User: The target is a lysozyme inhibitor from Rhodobacterales, possibly just one domain of it, and the binder is a nanobody.

Target: MRVLLMSLLALPLPLPALASDYSCNFSKECYEDEACAASDFTVEVRSGEDKMVTDFGTFPILAKRDEPDVLTVFVHSEGAVYLLSAGPRAARFTAHVTQGPQSITYLGLCEKVG

Starting nanobody: QVQLVESGGGLVQAGGSLRLSCAASGSTFNIGLMGWYRQAPGKQRELVAAIDSKGSTDYADSVKGRFTISRGNAKNTVYLQMNSLSVEDTAVYYCAAGFTPNSRYPGRERLYAYWGQGTQVTVSS

This is the structural model for those sequences.
């Protein structure tokens, strides 16, 4: 009796998280070791389509790590690579600019959508 | 293989106007950061104007109120409208492109990975 109840509750919980979308807003930007400044940068992650959508482009997701609490995606452009991690209480977006090299990190939050 | 092509430079009398254009080709993505820099003989290259993907701008103090940077309707195109030109504006003007997201300081030169060949602007008295 107890094993049947545990099996029924456990089986439907791991629904495929194959197509989770996120809407992210980054309110701070931190350039190298400079003091962080206000920002307003938004990103949509369409995990099921393997795309990251920004106001400056839609990028194929080249790699992702889908952990229980955190989705991390890796994307590149002609002059930079981008790393985005979306967690329940914090999100990070880092642009790693190949010239230099140098980095700028954006701090913010993501919400699951749909 | 991103290439930037400037146009619109030339000779102009003081008090006149010019409009520079820059188009980027060879990018499969929209470019988030575009700007104009200039270098006069014997001087360091300096920011003129920059614009990010949200339309946030940064201008050198010496051009504020006279120059306007804008994005064109065509993908990865920027313009520099230069009014009230003076001899001090004589320089080679370079278009530049960067692949960071938007920034409060789009004029940071280190953010620009690709540069055009430059176009000469000469202001005569």
């Amino acid at each position: 009796m107890r094993v049947l109840l545990m099996s029924l509750l456990a089986l439907p919980l791991p629904l495929p998280a194959l197509a989770s979308d996120y809407s992210c807003n980054f309110s701070k930007e931190c350039y190298e070791d400079e003091a962080c400044a206000a920002s307003d940068f938004t990103v949509e992650v369409r995990s099921g389509e393997d795309k990251m959508v920004t106001d400056f482009g839609t990028f194929p997701i080249l790699a992702k790590r889908d952990e229980p609490d955190v989705l991390t995606v890796f994307v590149h452009s002609e002059g930079a690579v981008y790393l985005l991690s979306a967690g329940p209480r914090a999100a990070r977006f880092t642009a790693h600019v190949t010239q230099g090299p140098q980095s700028i990190t954006y701090l913010g939050l993501c919400e699951k959508v749909g | 293989q991103v290439q930037l092509v400037e146009s619109g430079g030339g000779l102009v009398q003081a008090g006149g106007s010019l409009r520079l254009s820059c188009a980027a080709s060879g990018s499969t993505f929209n470019i988030g950061l575009m700007g104009w820099y200039r270098q006069a003989p014997g001087k360091q290259r300096e920011l003129v104007a920059a614009i990010d993907s949200k339309g946030s701008t940064d201008y050198a103090d010496s051009v504020k109120g006279r120059f306007t940077i804008s994005r064109g309707n065509a993908k990865n195109t920027v313009y520099l409208q230069m009014n009230s030109l003076s001899v001090e504006d004589t320089a080679v003007y370079y278009c530049a492109a960067g692949f960071t997201p938007n920034s409060r300081y789009p004029g940071r030169e280190r953010l620009y990975a690709y540069w055009g060949q430059g176009t000469q602007v000469t202001v005569s008295s």

What is the site like?

Advisor: It is largely strands, with the target's aromatic Y31, F41, F56, F59, Y82, F93 and Y106 alongside acidic E29, E34, D40, D55 and E78. All structures and outcomes here are computed, not measured. Numbering runs sequentially along each chain, without an antibody scheme. Each round mutates the best design so far, and changes carry forward only where I say so.

User: I'm planning to introduce G32->D in CDR1. What happens to binding?

Advisor: Predicted binding decreases sharply. Glycine only grazes target F56, and with aspartate the nanobody cannot be placed reliably. A negative charge may be unwelcome beside that ring.

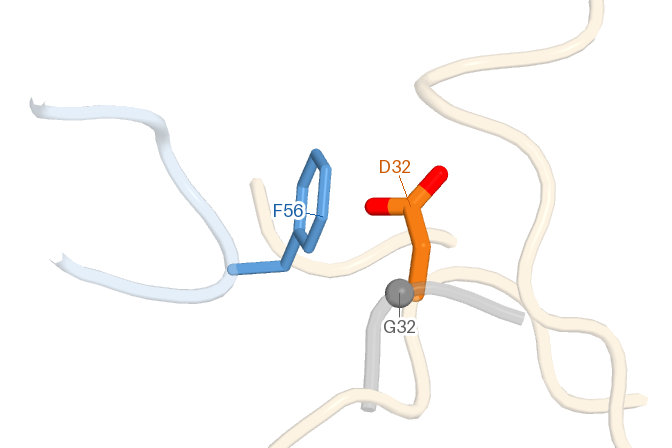
G32->D near target F56, with the old side chain gray, the new one orange and target residues blue. Only one of the repeated predictions is pictured each time, with dashes for its possible hydrogen bonds; the text follows the consensus of the predictions, so the two can differ.

User: Would you expect G32->P to help the binder engage?

Advisor: Yes, it is predicted to help greatly, and it is kept. Proline rests against target F56, although binder F29 loses contact with target E78. Its ring probably supplies nonpolar surface while stiffening CDR1.

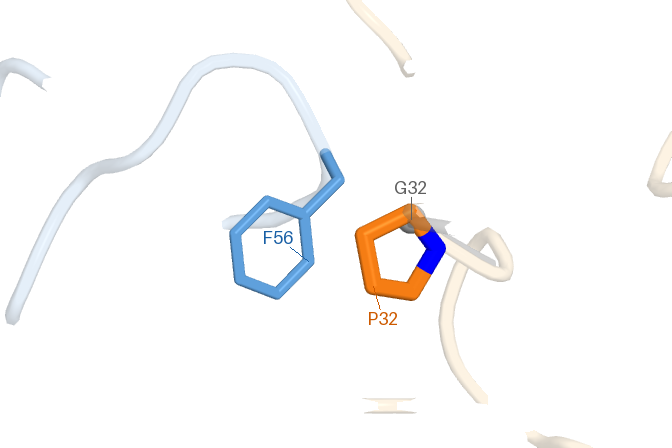
G32->P beside target F56.

User: Should I expect A113->Y + Y114->L in CDR3 to boost binding?

Advisor: No, expect a steep decline. Tyrosine 113 merely repeats alanine's contacts with target Q99, while leucine 114 gives up light contact with target E78 and G79. Binder N30 also loses its backbone hydrogen bond to target F56. Either mutation could be responsible.

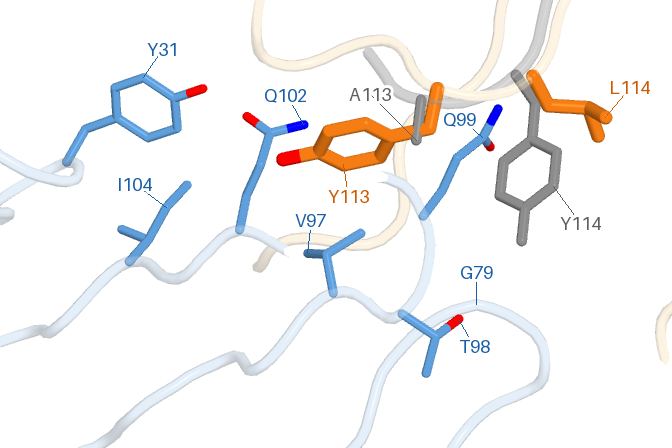
A113->Y + Y114->L with target G79, V97 and Q99.

User: Does P101->L in CDR3 make the binder less effective?

Advisor: Yes, less effective in the prediction. Proline nestles among target F41, F56, Y82, F93 and Y106. Leucine keeps all but Y82, and hydrogen bonds from binder N30 and S103 disappear. Shape may matter more here than hydrophobicity alone.

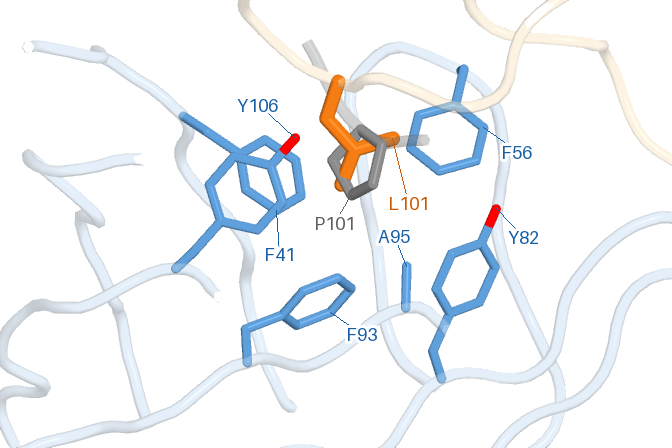
P101->L among target F41, F56, Y82, F93 and Y106.

User: How does F29->L + N102->L stack up against the best design so far?

Advisor: Behind it on predicted binding. In CDR1, leucine 29 holds target F59 but loses S77, and neighbouring binder T28 stops hydrogen bonding to target E78. In CDR3, leucine 102 trades contact with target F41 for a backbone bond to Y106. Binder K54 also loses its salt bridge to target D40.

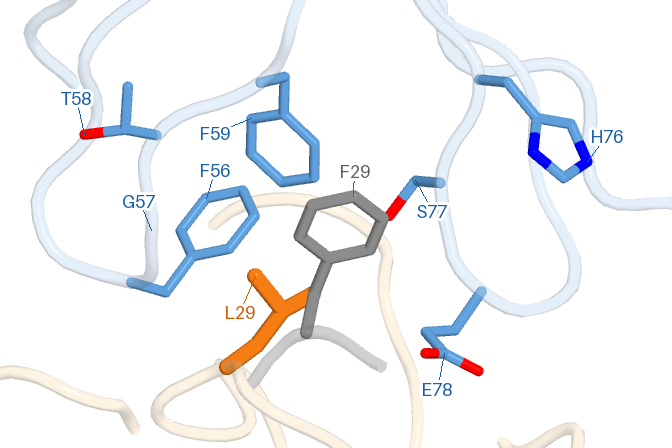
F29->L near target F59, S77 and E78.

User: With P101->T + N102->I, would the binder hold on more firmly?

Advisor: No, less firmly, as modelled. Threonine adds a hydrogen bond to target Y106 but leaves Y82 and F93, while isoleucine swaps target F41 for Y31 and Y106. Binder K54 again loses its salt bridge. The gains apparently fall short of the losses.

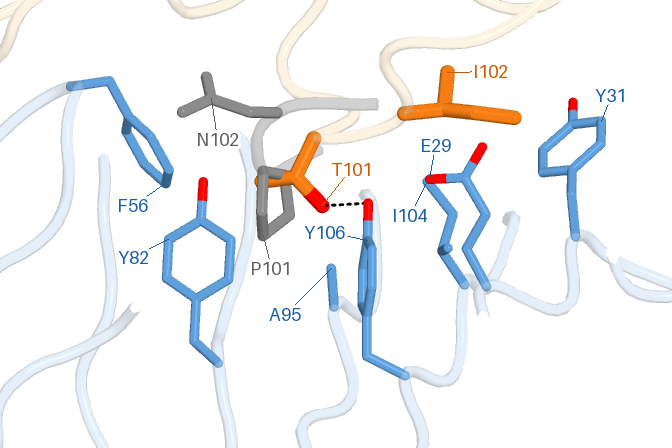
P101->T + N102->I with target Y31, F56, Y82 and Y106.

User: What happens to binding if I introduce P32->R?

Advisor: Predicted binding drops heavily. Arginine still lies against target F56 and adds a bond to its backbone, but binder S27 and T28 lose their hydrogen bonds to target E78. That suggests proline helps position CDR1.

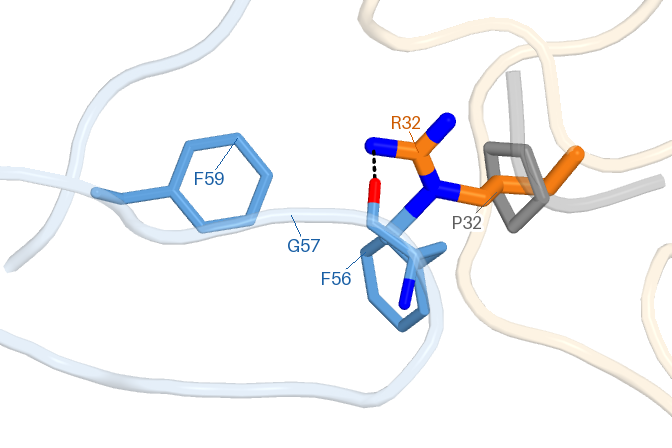
P32->R with target F56, G57 and F59.

User: Would S27->N in CDR1 help engagement?

Advisor: No, predicted engagement seems unaffected. A hydrogen bond to target E78 becomes a simple packing contact, so that bond alone looks dispensable. Serine stays.

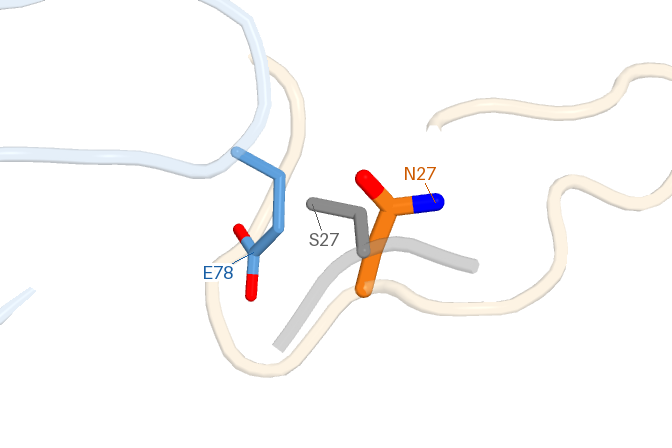
S27->N beside target E78.

User: Should I expect a boost from F99->N in CDR3?

Advisor: No, expect a decline. Asparagine retains contact with target G79 and the backbone bond to Y82, and even reaches A80. The contacts don't explain this result, though a small polar group may cover the surface less well than a ring.

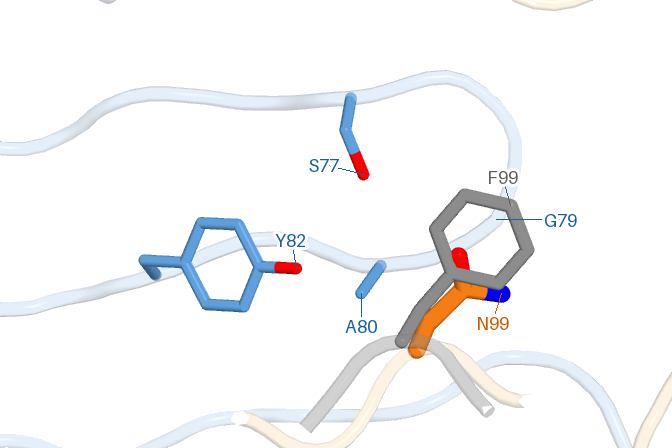
F99->N with target G79, A80 and Y82.

User: Does S103->Q + R104->S in CDR3 render the binder less effective?

Advisor: No, it is predicted to be more effective, and both mutations carry forward. Position 103 now bonds to target E29 through its backbone instead of its side chain. Arginine 104 lies against target A38 and S39, whereas serine hydrogen bonds to E29 and the A38 backbone. Binder Y105 also gains target E29 and Y31. The loop seems to settle closer, though this round cannot separate the two mutations.

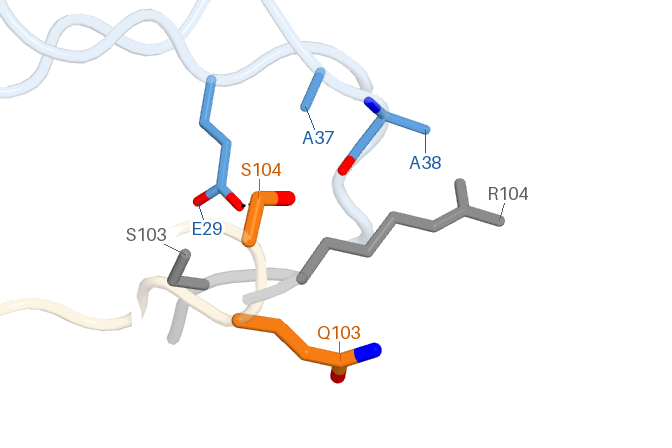
S103->Q + R104->S near target E29, A37 and A38, with the old binder overlaid on the new pose.

User: How does I31->F + Q103->S compare with the best design so far?

Advisor: It falls behind in the prediction. Neither residue at CDR1 position 31 touches the target consistently. Serine 103 bonds to target E29 by its side chain, while binder S104 loses its own side-chain bond there and binder N102 loses its bond to target Y106. The serines may compete, but an indirect effect of phenylalanine is also possible.

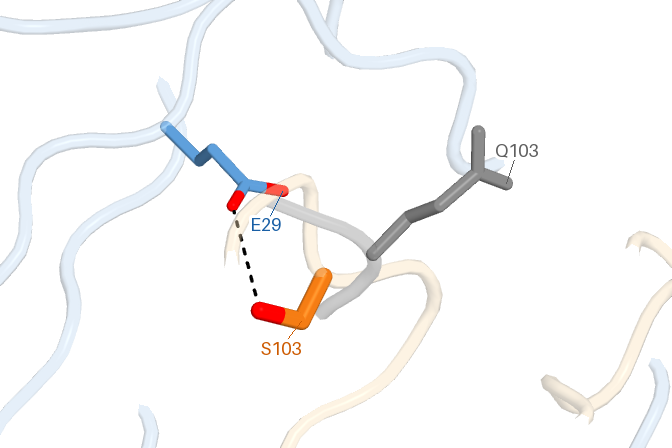
Q103->S beside target E29.

User: Would N102->K give a firmer hold?

Advisor: No, a looser one is predicted. Lysine keeps the backbone bond to target Y106 but loses asparagine's contact with I104, and binder Y105 loses a bond to target A35. Despite the acids nearby, a long cation seems to fit poorly.

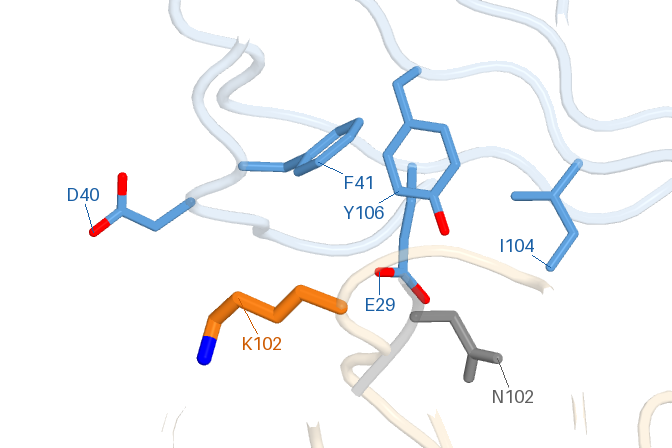
N102->K with target E29, D40, I104 and Y106.

User: Suppose I introduce L111->V in CDR3. What happens?

Advisor: Computed binding decreases. Leucine spans target Y31, Q102 and I104, while valine reaches only Y31. It is probably too short to cover this patch.

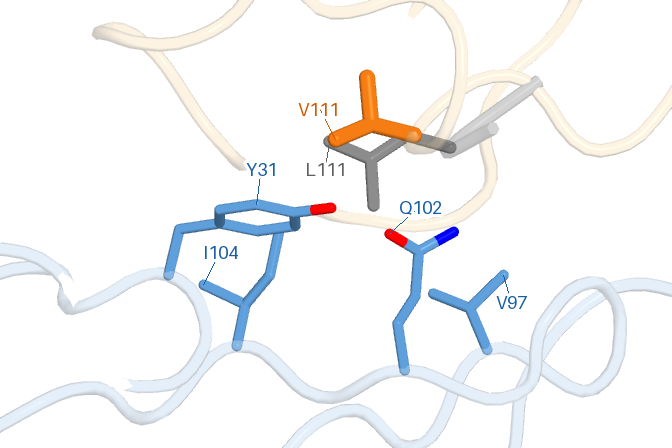
L111->V with target Y31, Q102 and I104.

User: Would you expect P101->I to help?

Advisor: No, it is expected to hinder engagement severely. Isoleucine touches more of the target's aromatic pocket, but binder Y105 comes away from target E29 and Y31. Proline may set a loop shape that later residues depend on.

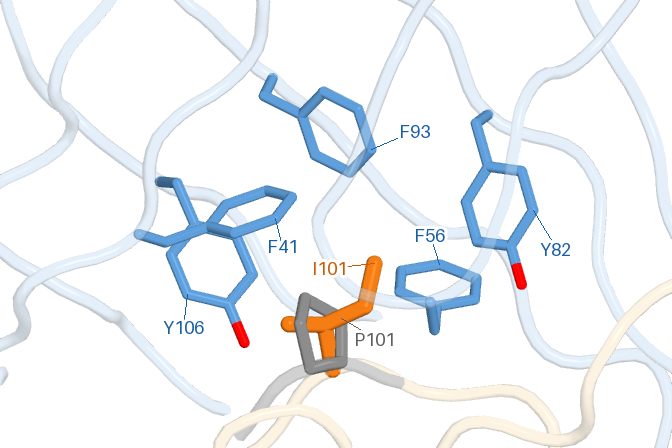
P101->I among target F41, F56, Y82, F93 and Y106.

User: Should K54->F + P101->I boost binding?

Advisor: No, expect a large decline. In CDR2, phenylalanine replaces lysine's hydrogen bond to the target D40 backbone with packing against F41 and D55, and binder S53 loses its bond to target D55. Isoleucine keeps proline's aromatic neighbours, but it does badly alone, so phenylalanine's share is unclear.

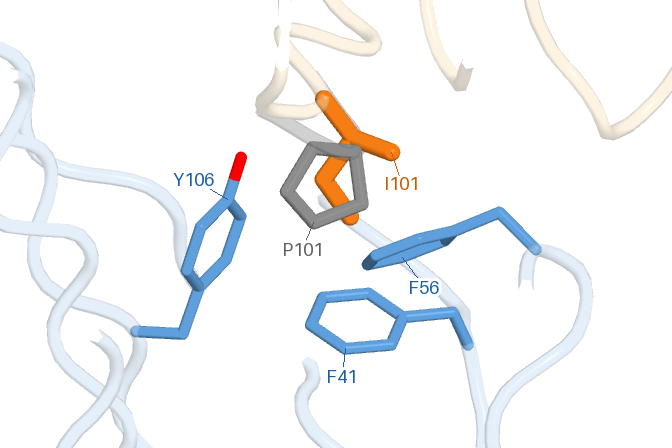
P101->I with target F41, F56 and Y106.

User: Does F29->Y + N30->R in CDR1 make the binder less effective?

Advisor: No, it is modelled as about equally effective, and is not kept. Tyrosine retains target F59 and adds S77. Arginine preserves the backbone pairing with target F56 and adds a bond to the D55 backbone. The ring and the pairing may be what count.

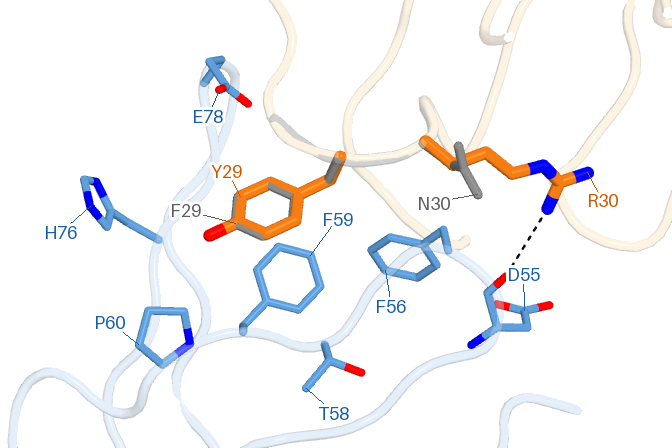
F29->Y + N30->R with target D55, F56 and F59.

User: Where does P101->W stand against the best design so far?

Advisor: Far behind on predicted binding. Tryptophan reaches more of the target, including T54, D55 and F59, but binder N102 loses its backbone bond to target Y106. The bulky ring probably distorts the loop.

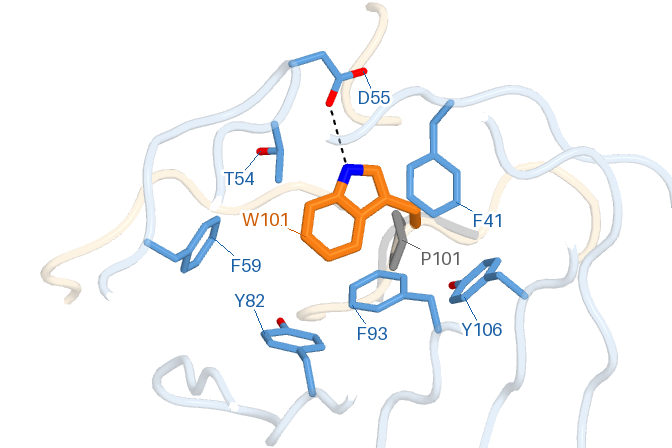
P101->W among target F41, D55, F59 and Y106.

User: With R108->H + L111->Y in CDR3, would the binder hold more firmly?

Advisor: No, less firmly in the model. Histidine gives up arginine's salt bridge to target E34 and its contact with Y31. Tyrosine leaves leucine's patch for target E29. The whole pose shifts, and binder N30 parts from target F56.

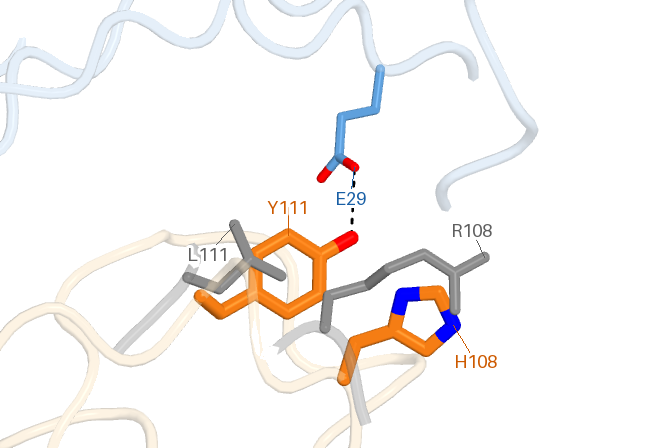
R108->H + L111->Y with target E29, the old binder overlaid on the new pose.

User: I'm planning N102->T. What happens to binding?

Advisor: Predicted binding increases, and the mutation is kept. Threonine preserves contact with target I104 and the backbone bond to Y106, and adds a hydrogen bond to E29, although binder S104 loses one there. A compact side chain with both methyl and hydroxyl groups plausibly suits this mixed surface.

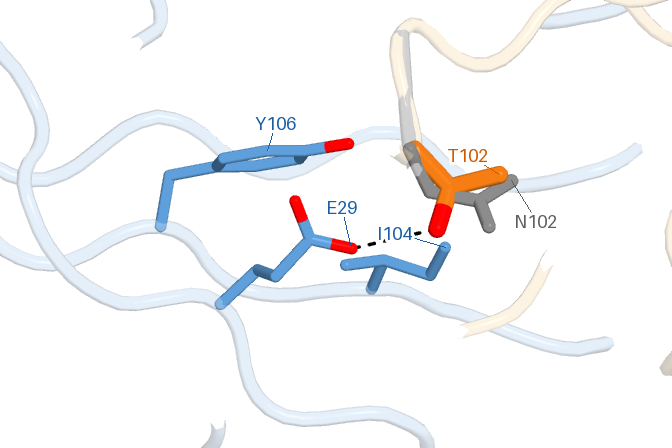
N102->T with target E29, I104 and Y106.

User: Which design comes out best overall?

Advisor: The one carrying G32->P + N102->T + S103->Q + R104->S, which has a confidently modelled interface and is predicted to bind far better than the start.

Its sequence: QVQLVESGGGLVQAGGSLRLSCAASGSTFNIPLMGWYRQAPGKQRELVAAIDSKGSTDYADSVKGRFTISRGNAKNTVYLQMNSLSVEDTAVYYCAAGFTPTQSYPGRERLYAYWGQGTQVTVSS

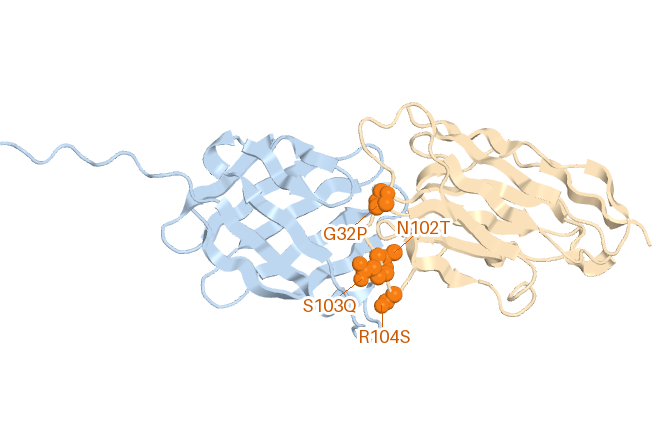
The whole final complex, target pale blue and binder pale orange, with side chains that differ from the start as orange spheres.

User: What does this target want from a binder?

Advisor: The predictions favor compact, rigid residues against its aromatics: binder P32 on target F56, and binder P101 among target F41, F56 and Y106. Around target E29 they favor neutral hydrogen bonding from binder T102, Q103, S104 and Y105, much of it involving backbone.

They also favor keeping binder F99, a leucine at 111 to span target Y31 and I104, and probably binder R108 opposite target E34. Binder positions 27, 29 and 30 tolerate some change, though 29 may need a ring.

They argue against charge at binder position 32, lysine at 102, replacing proline 101, and the combined change at 113 and 114. Extra local contacts are a poor guide when they cost the neighbouring residues their hydrogen bonds.